User: The target is the single-stranded DNA-binding protein of Mobiluncus mulieris.

Target sequence: MSKASFDVGITGNLTADPKFSEVKNGCRCYFRIAANDSYRDENGEWQTVRTAFYPCVAWGWLAKEIRDNYHKGDPVVVTGKLEVYQYLSEAAAEEQQIIQIRAEAIGKRIGADVDKE

Starting minibinder: MKRYLLKVQLEKKDKKTGEYIKMPEKVSEEMEFDESLSPVEIGFRALMRMNEIMDEHDASADIFKFKRLKNN

A model of the two together, with the target as the first chain:
């Protein structure tokens, strides 16, 4: 079935400052999320089990908001759709793939550490 | 069958700085998919495989290459 669509939600931290670009029909912002799988251990200490990295792209006004308000290390929640951009290299007769998340919403994750006190 | 090359960079978080440091290891493997699967479905399965690789190596992971191979 070629109609598959994947809505995704990712909680994590920005790995770097977002990269903003103006393009012909608007603007675009690339960023990458370190999606941490964390838990409290028997001693009450937070442990990061592992981190997956997800490249993301945002367009238009959302791209501008991310440029202006989000920075390396910021804890974020992102929702959007999985995209695979196919690029056919005619010289090599190979199909190259870019797997990324097209962001539809982003927010800062705050207040998560209040209970540590 | 659709054949793909998946390459995953393994990383570890430096507890001192909080930065992710690339490990010298990279995981490279071929994947095969039924011809009926769409590119998005294949991309999703590649992400799932990245998560399995994270568990197998007890490391953080980043897909840095995913390309379709010629059929033989």
């Amino acid at each position: 079935m070629s109609k598959a669509s994947f809505d995704v939600g990712i909680t994590g931290n920005l790995t770097a400052d977002p990269k903003f670009s103006e393009v012909k029909n608007g603007c675009r912002c690339y960023f990458r999320i370190a999606a941490n799988d964390s838990y409290r251990d028997e001693n009450g200490e937070w442990q990061t089990v592992r981190t997956a990295f997800y490249p993301c792209v945002a367009w238009g006004w959302l791209a501008k908001e991310i440029r202006d308000n989000y920075h390396k290390g910021d804890p974020v929640v992102v929702t959007g759709k999985l995209e695979v951009y196919q690029y056919l290299s005619e010289a090599a007769a190979e199909e190259q793939q870019i797997i990324q998340i097209r962001a539809e919403a982003i927010g800062k994750r705050i207040g998560a550490d209040v209970d540590k006190e | 069958m659709k054949r793909y090359l998946l390459k995953v960079q393994l990383e570890k978080k430096d507890k001192k700085t909080g930065e992710y440091i690339k490990m010298p290891e990279k995981v490279s493997e071929e994947m095969e998919f039924d011809e009926s699967l769409s590119p998005v479905e294949i991309g999703f399965r590649a992400l799932m495989r990245m998560n399995e690789i994270m568990d197998e190596h007890d490391a953080s992971a980043d897909i840095f290459k995913f390309k379709r191979l010629k059929n033989n």

Advisor: All structures and binding changes here are computational predictions, unconfirmed by measurement.

User: Binder Y20 packs against target A34, T51 and F53 and hydrogen-bonds to N36 and T51, while binder M50 lies on target A52 and Y54. Does Y20F/M50R raise, lower or preserve binding?

Advisor: It is predicted to raise it, and this variant becomes the working design. F20 keeps only the packing on target T51 and F53, so the hydroxyl seems dispensable. Binder R50 stays on target A52 and hydrogen-bonds to the F53 backbone, while binder A61 loses its bond there. The new bond may help, but neither mutation is tested alone.

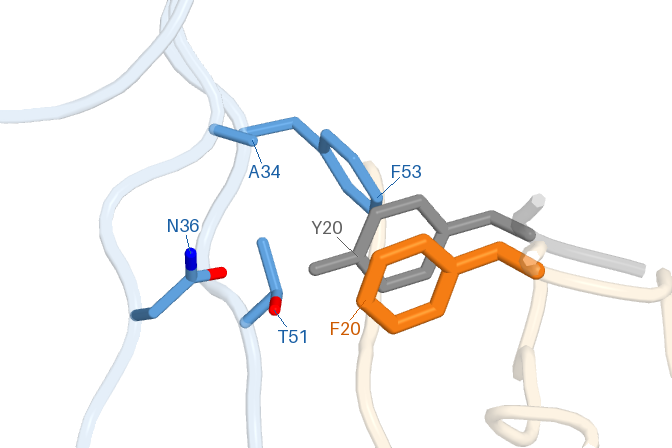
Y20F beside target A34, N36, T51 and F53, with the old side chain gray, the new one orange and target residues blue. These views use one predicted model apiece and draw its polar contacts as dashes; the description keeps to bonds found in a majority of the models.

User: Binder S60 touches target T51 and hydrogen-bonds to its backbone. Binder F66 pairs backbones with target Q97 and packs on Q97 and I99. What's the verdict on S60E/F66I?

Advisor: Unfavourable, with far weaker predicted binding. No reliable bound arrangement emerges. Both positions lie on the binder's fourth strand, so the mutations may disturb its pairing with the target's strands.

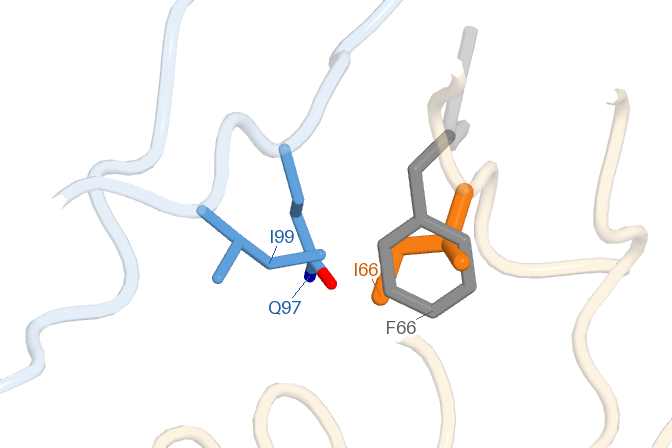
F66I with target Q97 and I99.

User: Binder K13 grazes target T48, and F20 rests on target T51 and F53. Is K13H/F20A a favourable change?

Advisor: No, it is predicted to be far worse, and the binder's placement becomes uncertain. Losing the ring that covers target T51 and F53 is the likelier cause, though K13H could contribute.

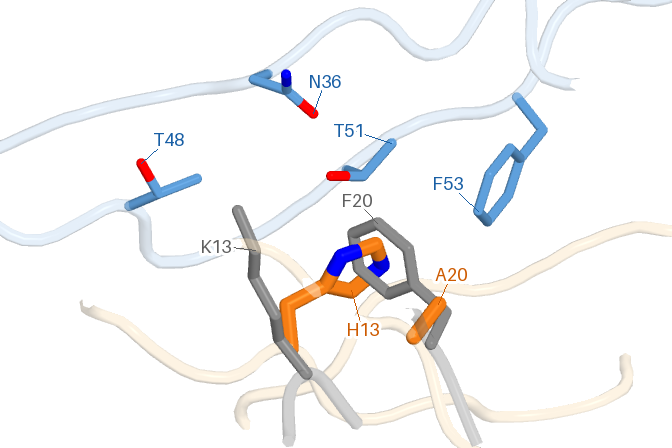
F20A and K13H, laid onto the earlier design's pose, with target N36, T48, T51 and F53.

User: On the binder's strands, E11 packs against target F53 and S28 has no lasting contact. What does E11M/S28E do to binding?

Advisor: It raises predicted binding, and both mutations join the working design. M11 still packs on target F53, and E28 makes no stable contact. A nonpolar methionine plausibly suits that aromatic ring better than a charged glutamate, although S28E may act indirectly.

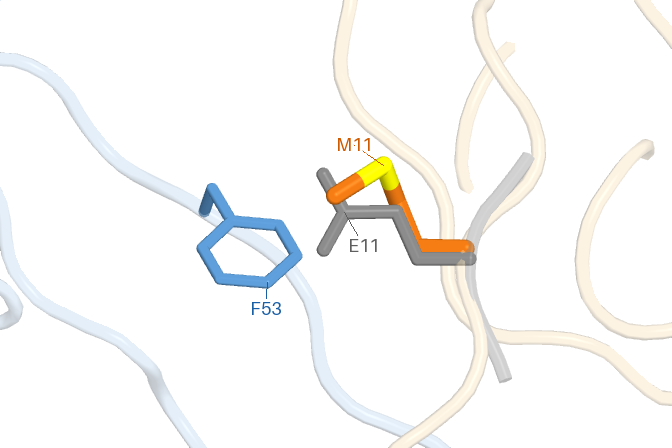
E11M with target F53.

User: Binder A59, in a loop, brushes target R50. Binder R68 packs on target E95 and pairs with its backbone. What's the verdict on A59L/R68K?

Advisor: Neutral. Predicted binding is about the same, so the working design stands. L59 still only brushes target R50, and K68 keeps the backbone bond without the packing. That bond may matter more than which basic side chain sits there.

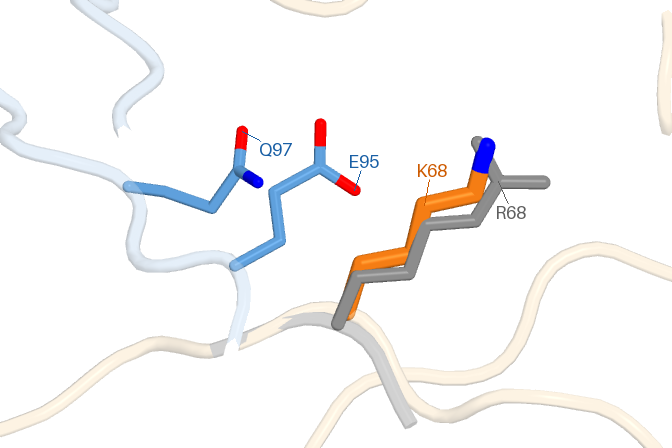
R68K with target E95 and Q97.

User: F44, on the binder's helix, packs against target F6 and L82, and S60 bonds to target T51. Is F44M/S60Q favourable?

Advisor: No, predicted binding is much weaker. Both new residues keep the old contacts, but binder A61 loses its backbone bond to target T51, binder L47 leaves target L82, and binder R50 leaves target A52. Strand and helix both appear to sit less snugly.

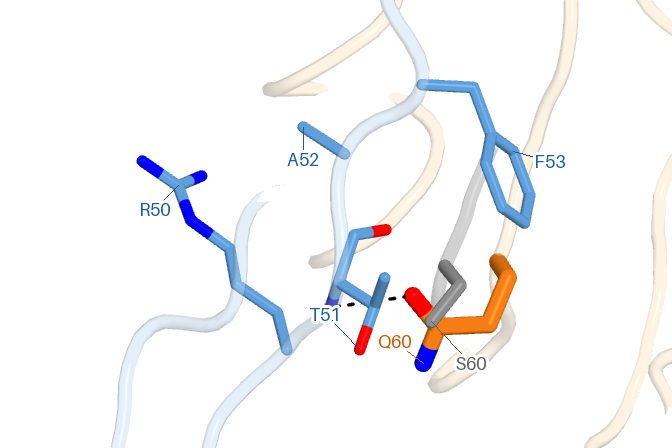
S60Q with target R50, T51, A52 and F53.

User: Binder S36 is a loop residue with no regular target contact, and S60 sits on target T51. Does S36L/S60Q raise, lower or preserve binding?

Advisor: It lowers it sharply in the prediction. L36 finds no partner. Q60 holds target T51 and reaches target R50, yet binder A61 again loses its backbone bond. The repeat suggests that glutamine disturbs the neighbouring strand pairing.

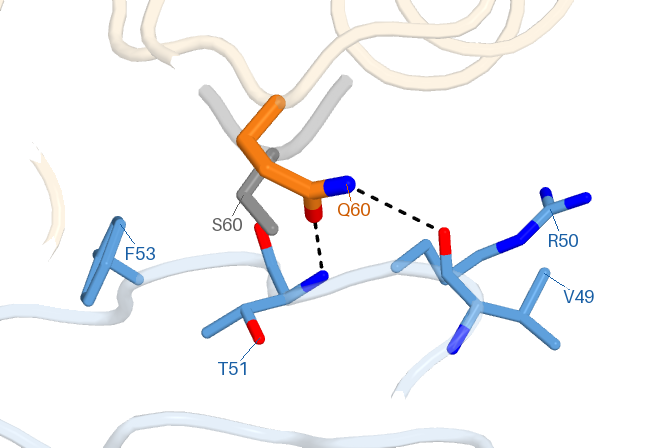
S60Q with target V49, R50, T51 and F53.

User: What's the verdict on F44E/S60N, which changes the binder's contacts with target F6 and L82 and with T51?

Advisor: Strongly unfavourable in the model, with no dependable binding position. Glutamate would put a charge against a hydrophobic patch, which is probably costly, and asparagine may fit poorly in serine's place.

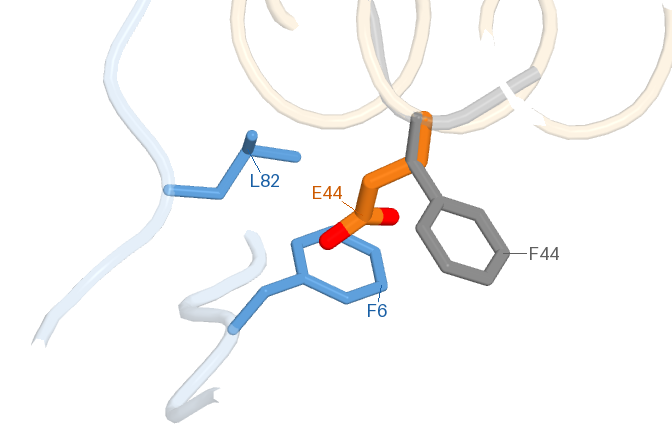
F44E, laid onto the earlier design's pose, with target F6 and L82.

User: Binder F44 covers target F6 and L82, and M54, further along the helix, lies on target R50, T51 and A52. Is F44Y/M54L favourable?

Advisor: No, it is predicted to be much worse. Y44 now meets target R32, and L54 only skims target R28 and Y30. Binder M11 leaves target F53, and binder K65 loses its salt bridge to target E94. The binder appears to have shifted, perhaps because the added hydroxyl or the branched leucine fits the original site badly.

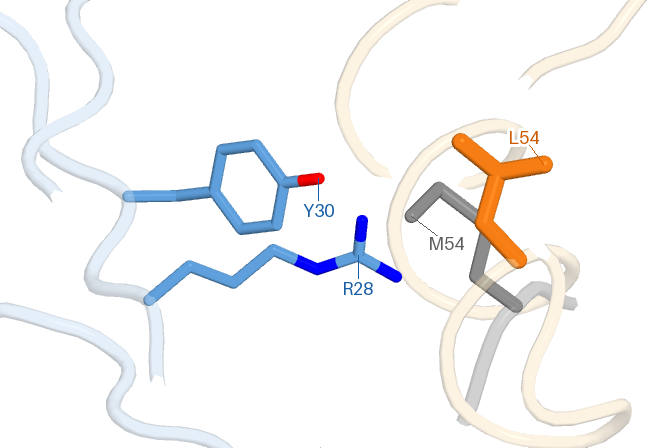
M54L with target R28 and Y30, the old binder laid onto the new pose.

User: Binder S60 bonds to target T51, and F66 packs on target Q97 and I99. How does S60W/F66Y affect binding?

Advisor: It lowers predicted binding greatly. W60 packs on target T51 and F53 without the hydrogen bond, and Y66 keeps only its packing on Q97. Binder V40 and F64 gain contacts with target V84 and I99, but binder Y4, M11 and E19 lose theirs with target Q97, F53 and K72. The extra bulk probably pushes the strands out of place.

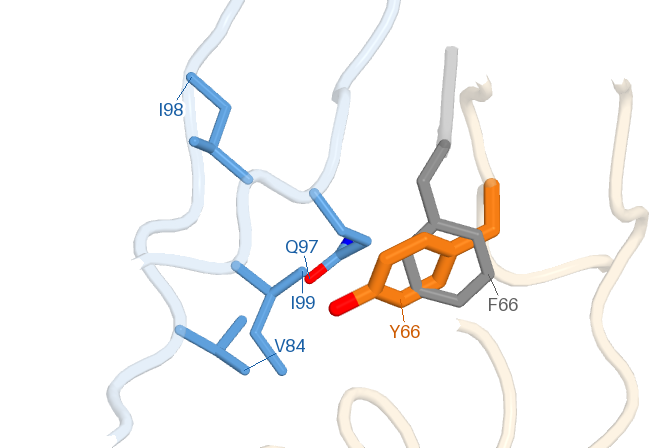
F66Y with target V84, Q97, I98 and I99.

User: Binder E19 forms a salt bridge with target K72, and S60 bonds to target T51. What's the verdict on E19M/S60D?

Advisor: Unfavourable, with far weaker binding expected. Uncharged M19 cannot keep the bridge. D60 retains serine's contacts and binder R50 gains a hydrogen bond to target Y54, but binder F66 stops packing on target Q97. The lost bridge and a new charge beside the target backbone may both cost something.

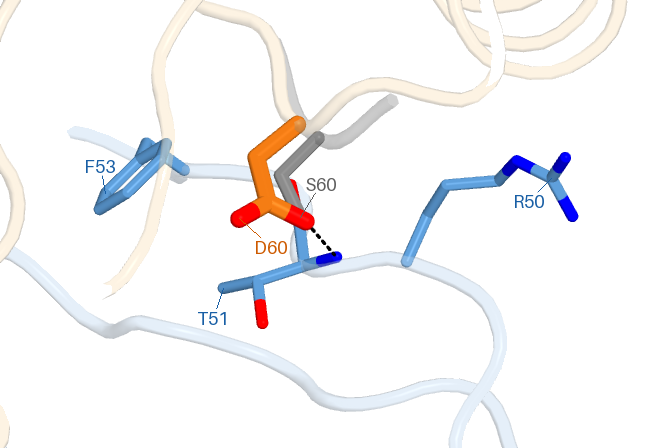
S60D with target R50, T51 and F53.

User: Binder R50 packs on target A52 and bonds to the F53 backbone, while S60 holds target T51. Is R50E/S60D favourable?

Advisor: No, the prediction is far worse. D60 again keeps its contacts, but E50 hardly reaches target A52, and binder Y4 and F66 stop packing on target Q97. Glutamate is shorter than arginine and cannot donate a hydrogen bond to a backbone carbonyl, which may explain part of the drop.

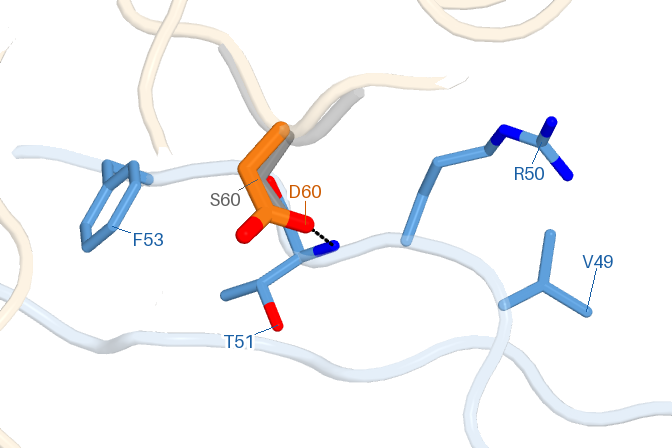
S60D with target V49, R50, T51 and F53.

User: Binder S38, in a loop, grazes target A4, and G43, in the helix, lightly touches target L82, V84 and I99. Does S38R/G43P raise, lower or preserve binding?

Advisor: It is predicted to lower it. R38 still only grazes target A4. P43 packs on target L82, E83, V84 and I99, but binder Y4, P39 and V40 lose target Q97, V84 and F6, respectively. Proline may distort the helix or wedge it away.

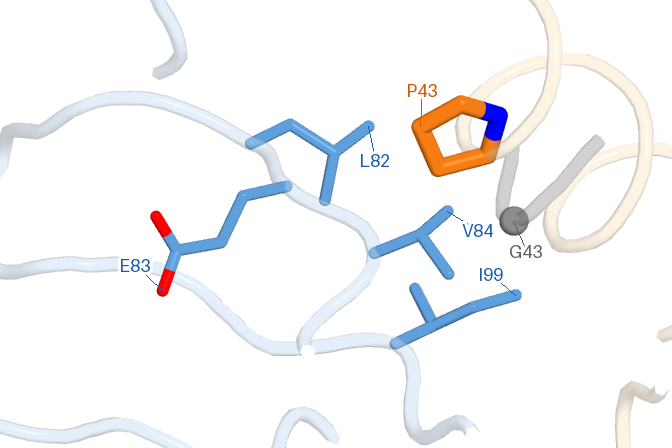
G43P with target L82, E83, V84 and I99.

User: Binder L47 packs on target L82 and I99, and F66 on target Q97 and I99. What's the verdict on L47F/F66N?

Advisor: Unfavourable, with much weaker modelled binding. F47 adds target Y54. N66 keeps the backbone pairing and adds a hydrogen bond to target Q97, but gives up the packing, and binder K65 loses its bridge to target E94. A polar bond seems a poor substitute for the ring, though F47 may also crowd the site.

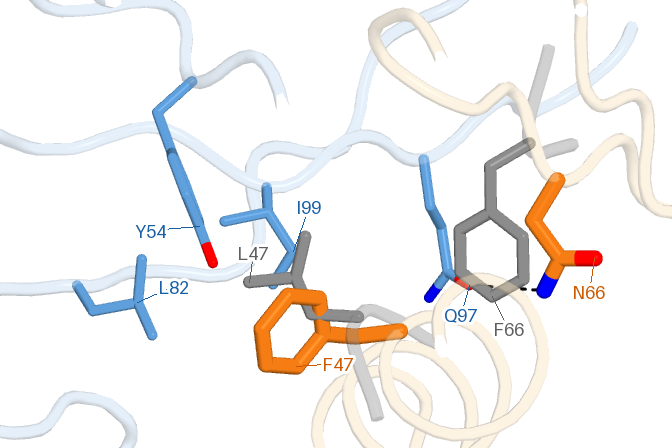
L47F and F66N with target Y54, L82, Q97 and I99.

User: Binder S60 and A61 both hydrogen-bond to the backbone of target T51. Is S60K/A61Y favourable?

Advisor: No, it is predicted to be far worse, and the complex cannot be placed with confidence. Large side chains probably obstruct the close approach these strands need.

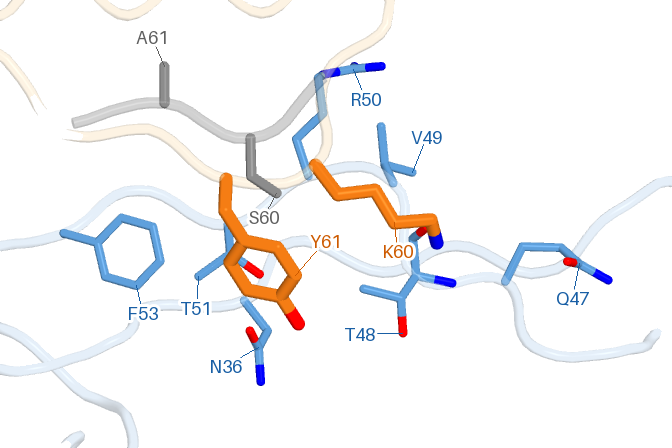
A61Y and S60K, laid onto the earlier design's pose, with target N36, Q47, T48, V49, R50, T51 and F53.

User: On the binder's helix, E41 packs against target A4 and F6, and H57 has no persistent contact. What does E41Y/H57Y do to binding?

Advisor: It raises predicted binding, giving a new working design. Y41 packs on target F6 but not A4, while Y57 makes no lasting contact. An aromatic ring is plausibly a better neighbour for F6 than a carboxylate, though H57Y's share is unknown.

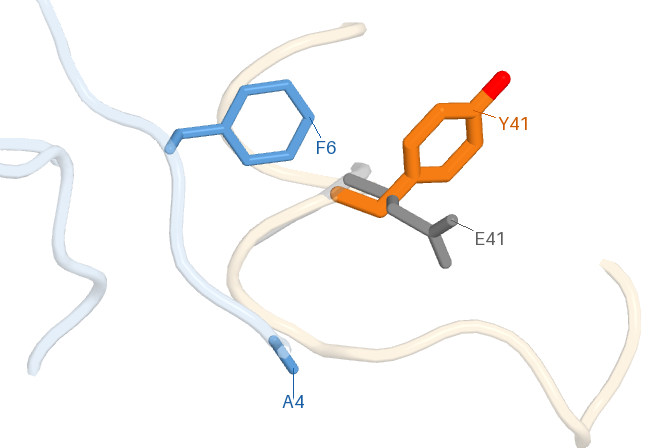
E41Y with target A4 and F6.

User: Binder R50 touches target A52 and bonds to the F53 backbone. Binder D58, in a loop, forms a salt bridge with the target's own R50. What's the verdict on R50E/D58N?

Advisor: Unfavourable, with far weaker predicted binding. E50 again loses the backbone bond and scarcely meets target A52, while N58 reduces the salt bridge to a hydrogen bond. Weakening both polar links probably loosens this end of the helix.

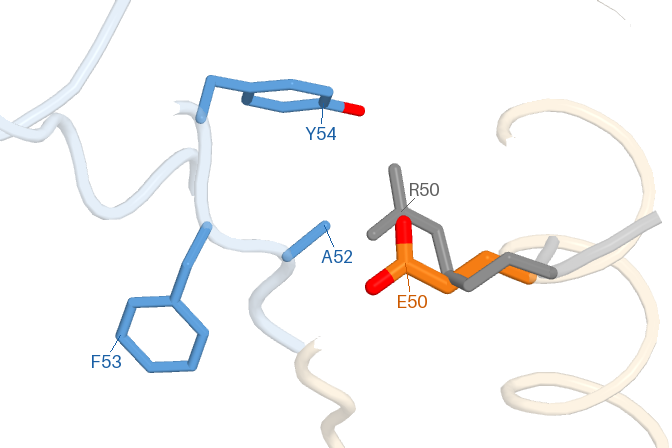
R50E with target A52, F53 and Y54.

User: Which design is best overall, and what does this target want from a binder?

Advisor: The best carries E11M/Y20F/S28E/E41Y/M50R/H57Y. It is predicted to bind far better than the start, with a confidently modelled interface.

Final sequence: MKRYLLKVQLMKKDKKTGEFIKMPEKVEEEMEFDESLSPVYIGFRALMRRNEIMDEYDASADIFKFKRLKNN

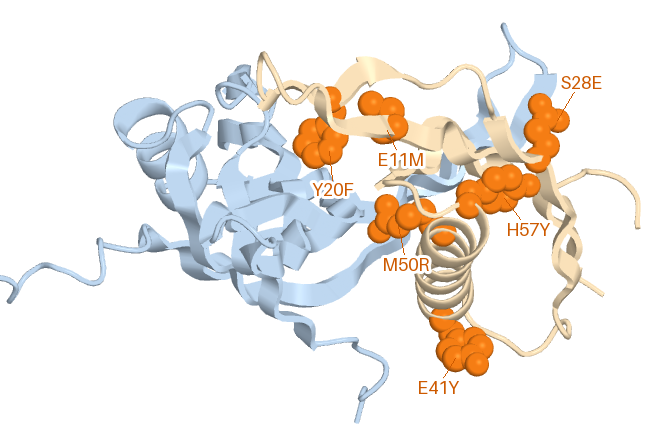
The final complex, with the target pale blue, the binder pale orange and side chains that differ from the start as orange spheres.

The predictions favour backbone pairing of binder A61, F66 and R68 with target T51, Q97 and E95, supported by a small, neutral serine at binder position 60. Every variant replacing S60, F44 or F66 fares far worse, though each also carries another mutation.

They also favour hydrophobic cover: binder M11 and F20 on target F53, Y41 and F44 on target F6, L47 and F66 on target I99, and M54 along target R50 to A52. Binder R50 supplies a long hydrogen-bond donor for the target F53 backbone. The best design also keeps salt bridges from binder E19 to target K72, D55 and D58 to target R50, D62 to target R32, and K65 and K67 to target E94.

On the binder, the predictions argue against bulk or charge at 60, losing the rings at 20, 44 or 66, an acid at 50, and proline at 43. New contacts seem to help little when they come at the expense of strand pairing or existing packing.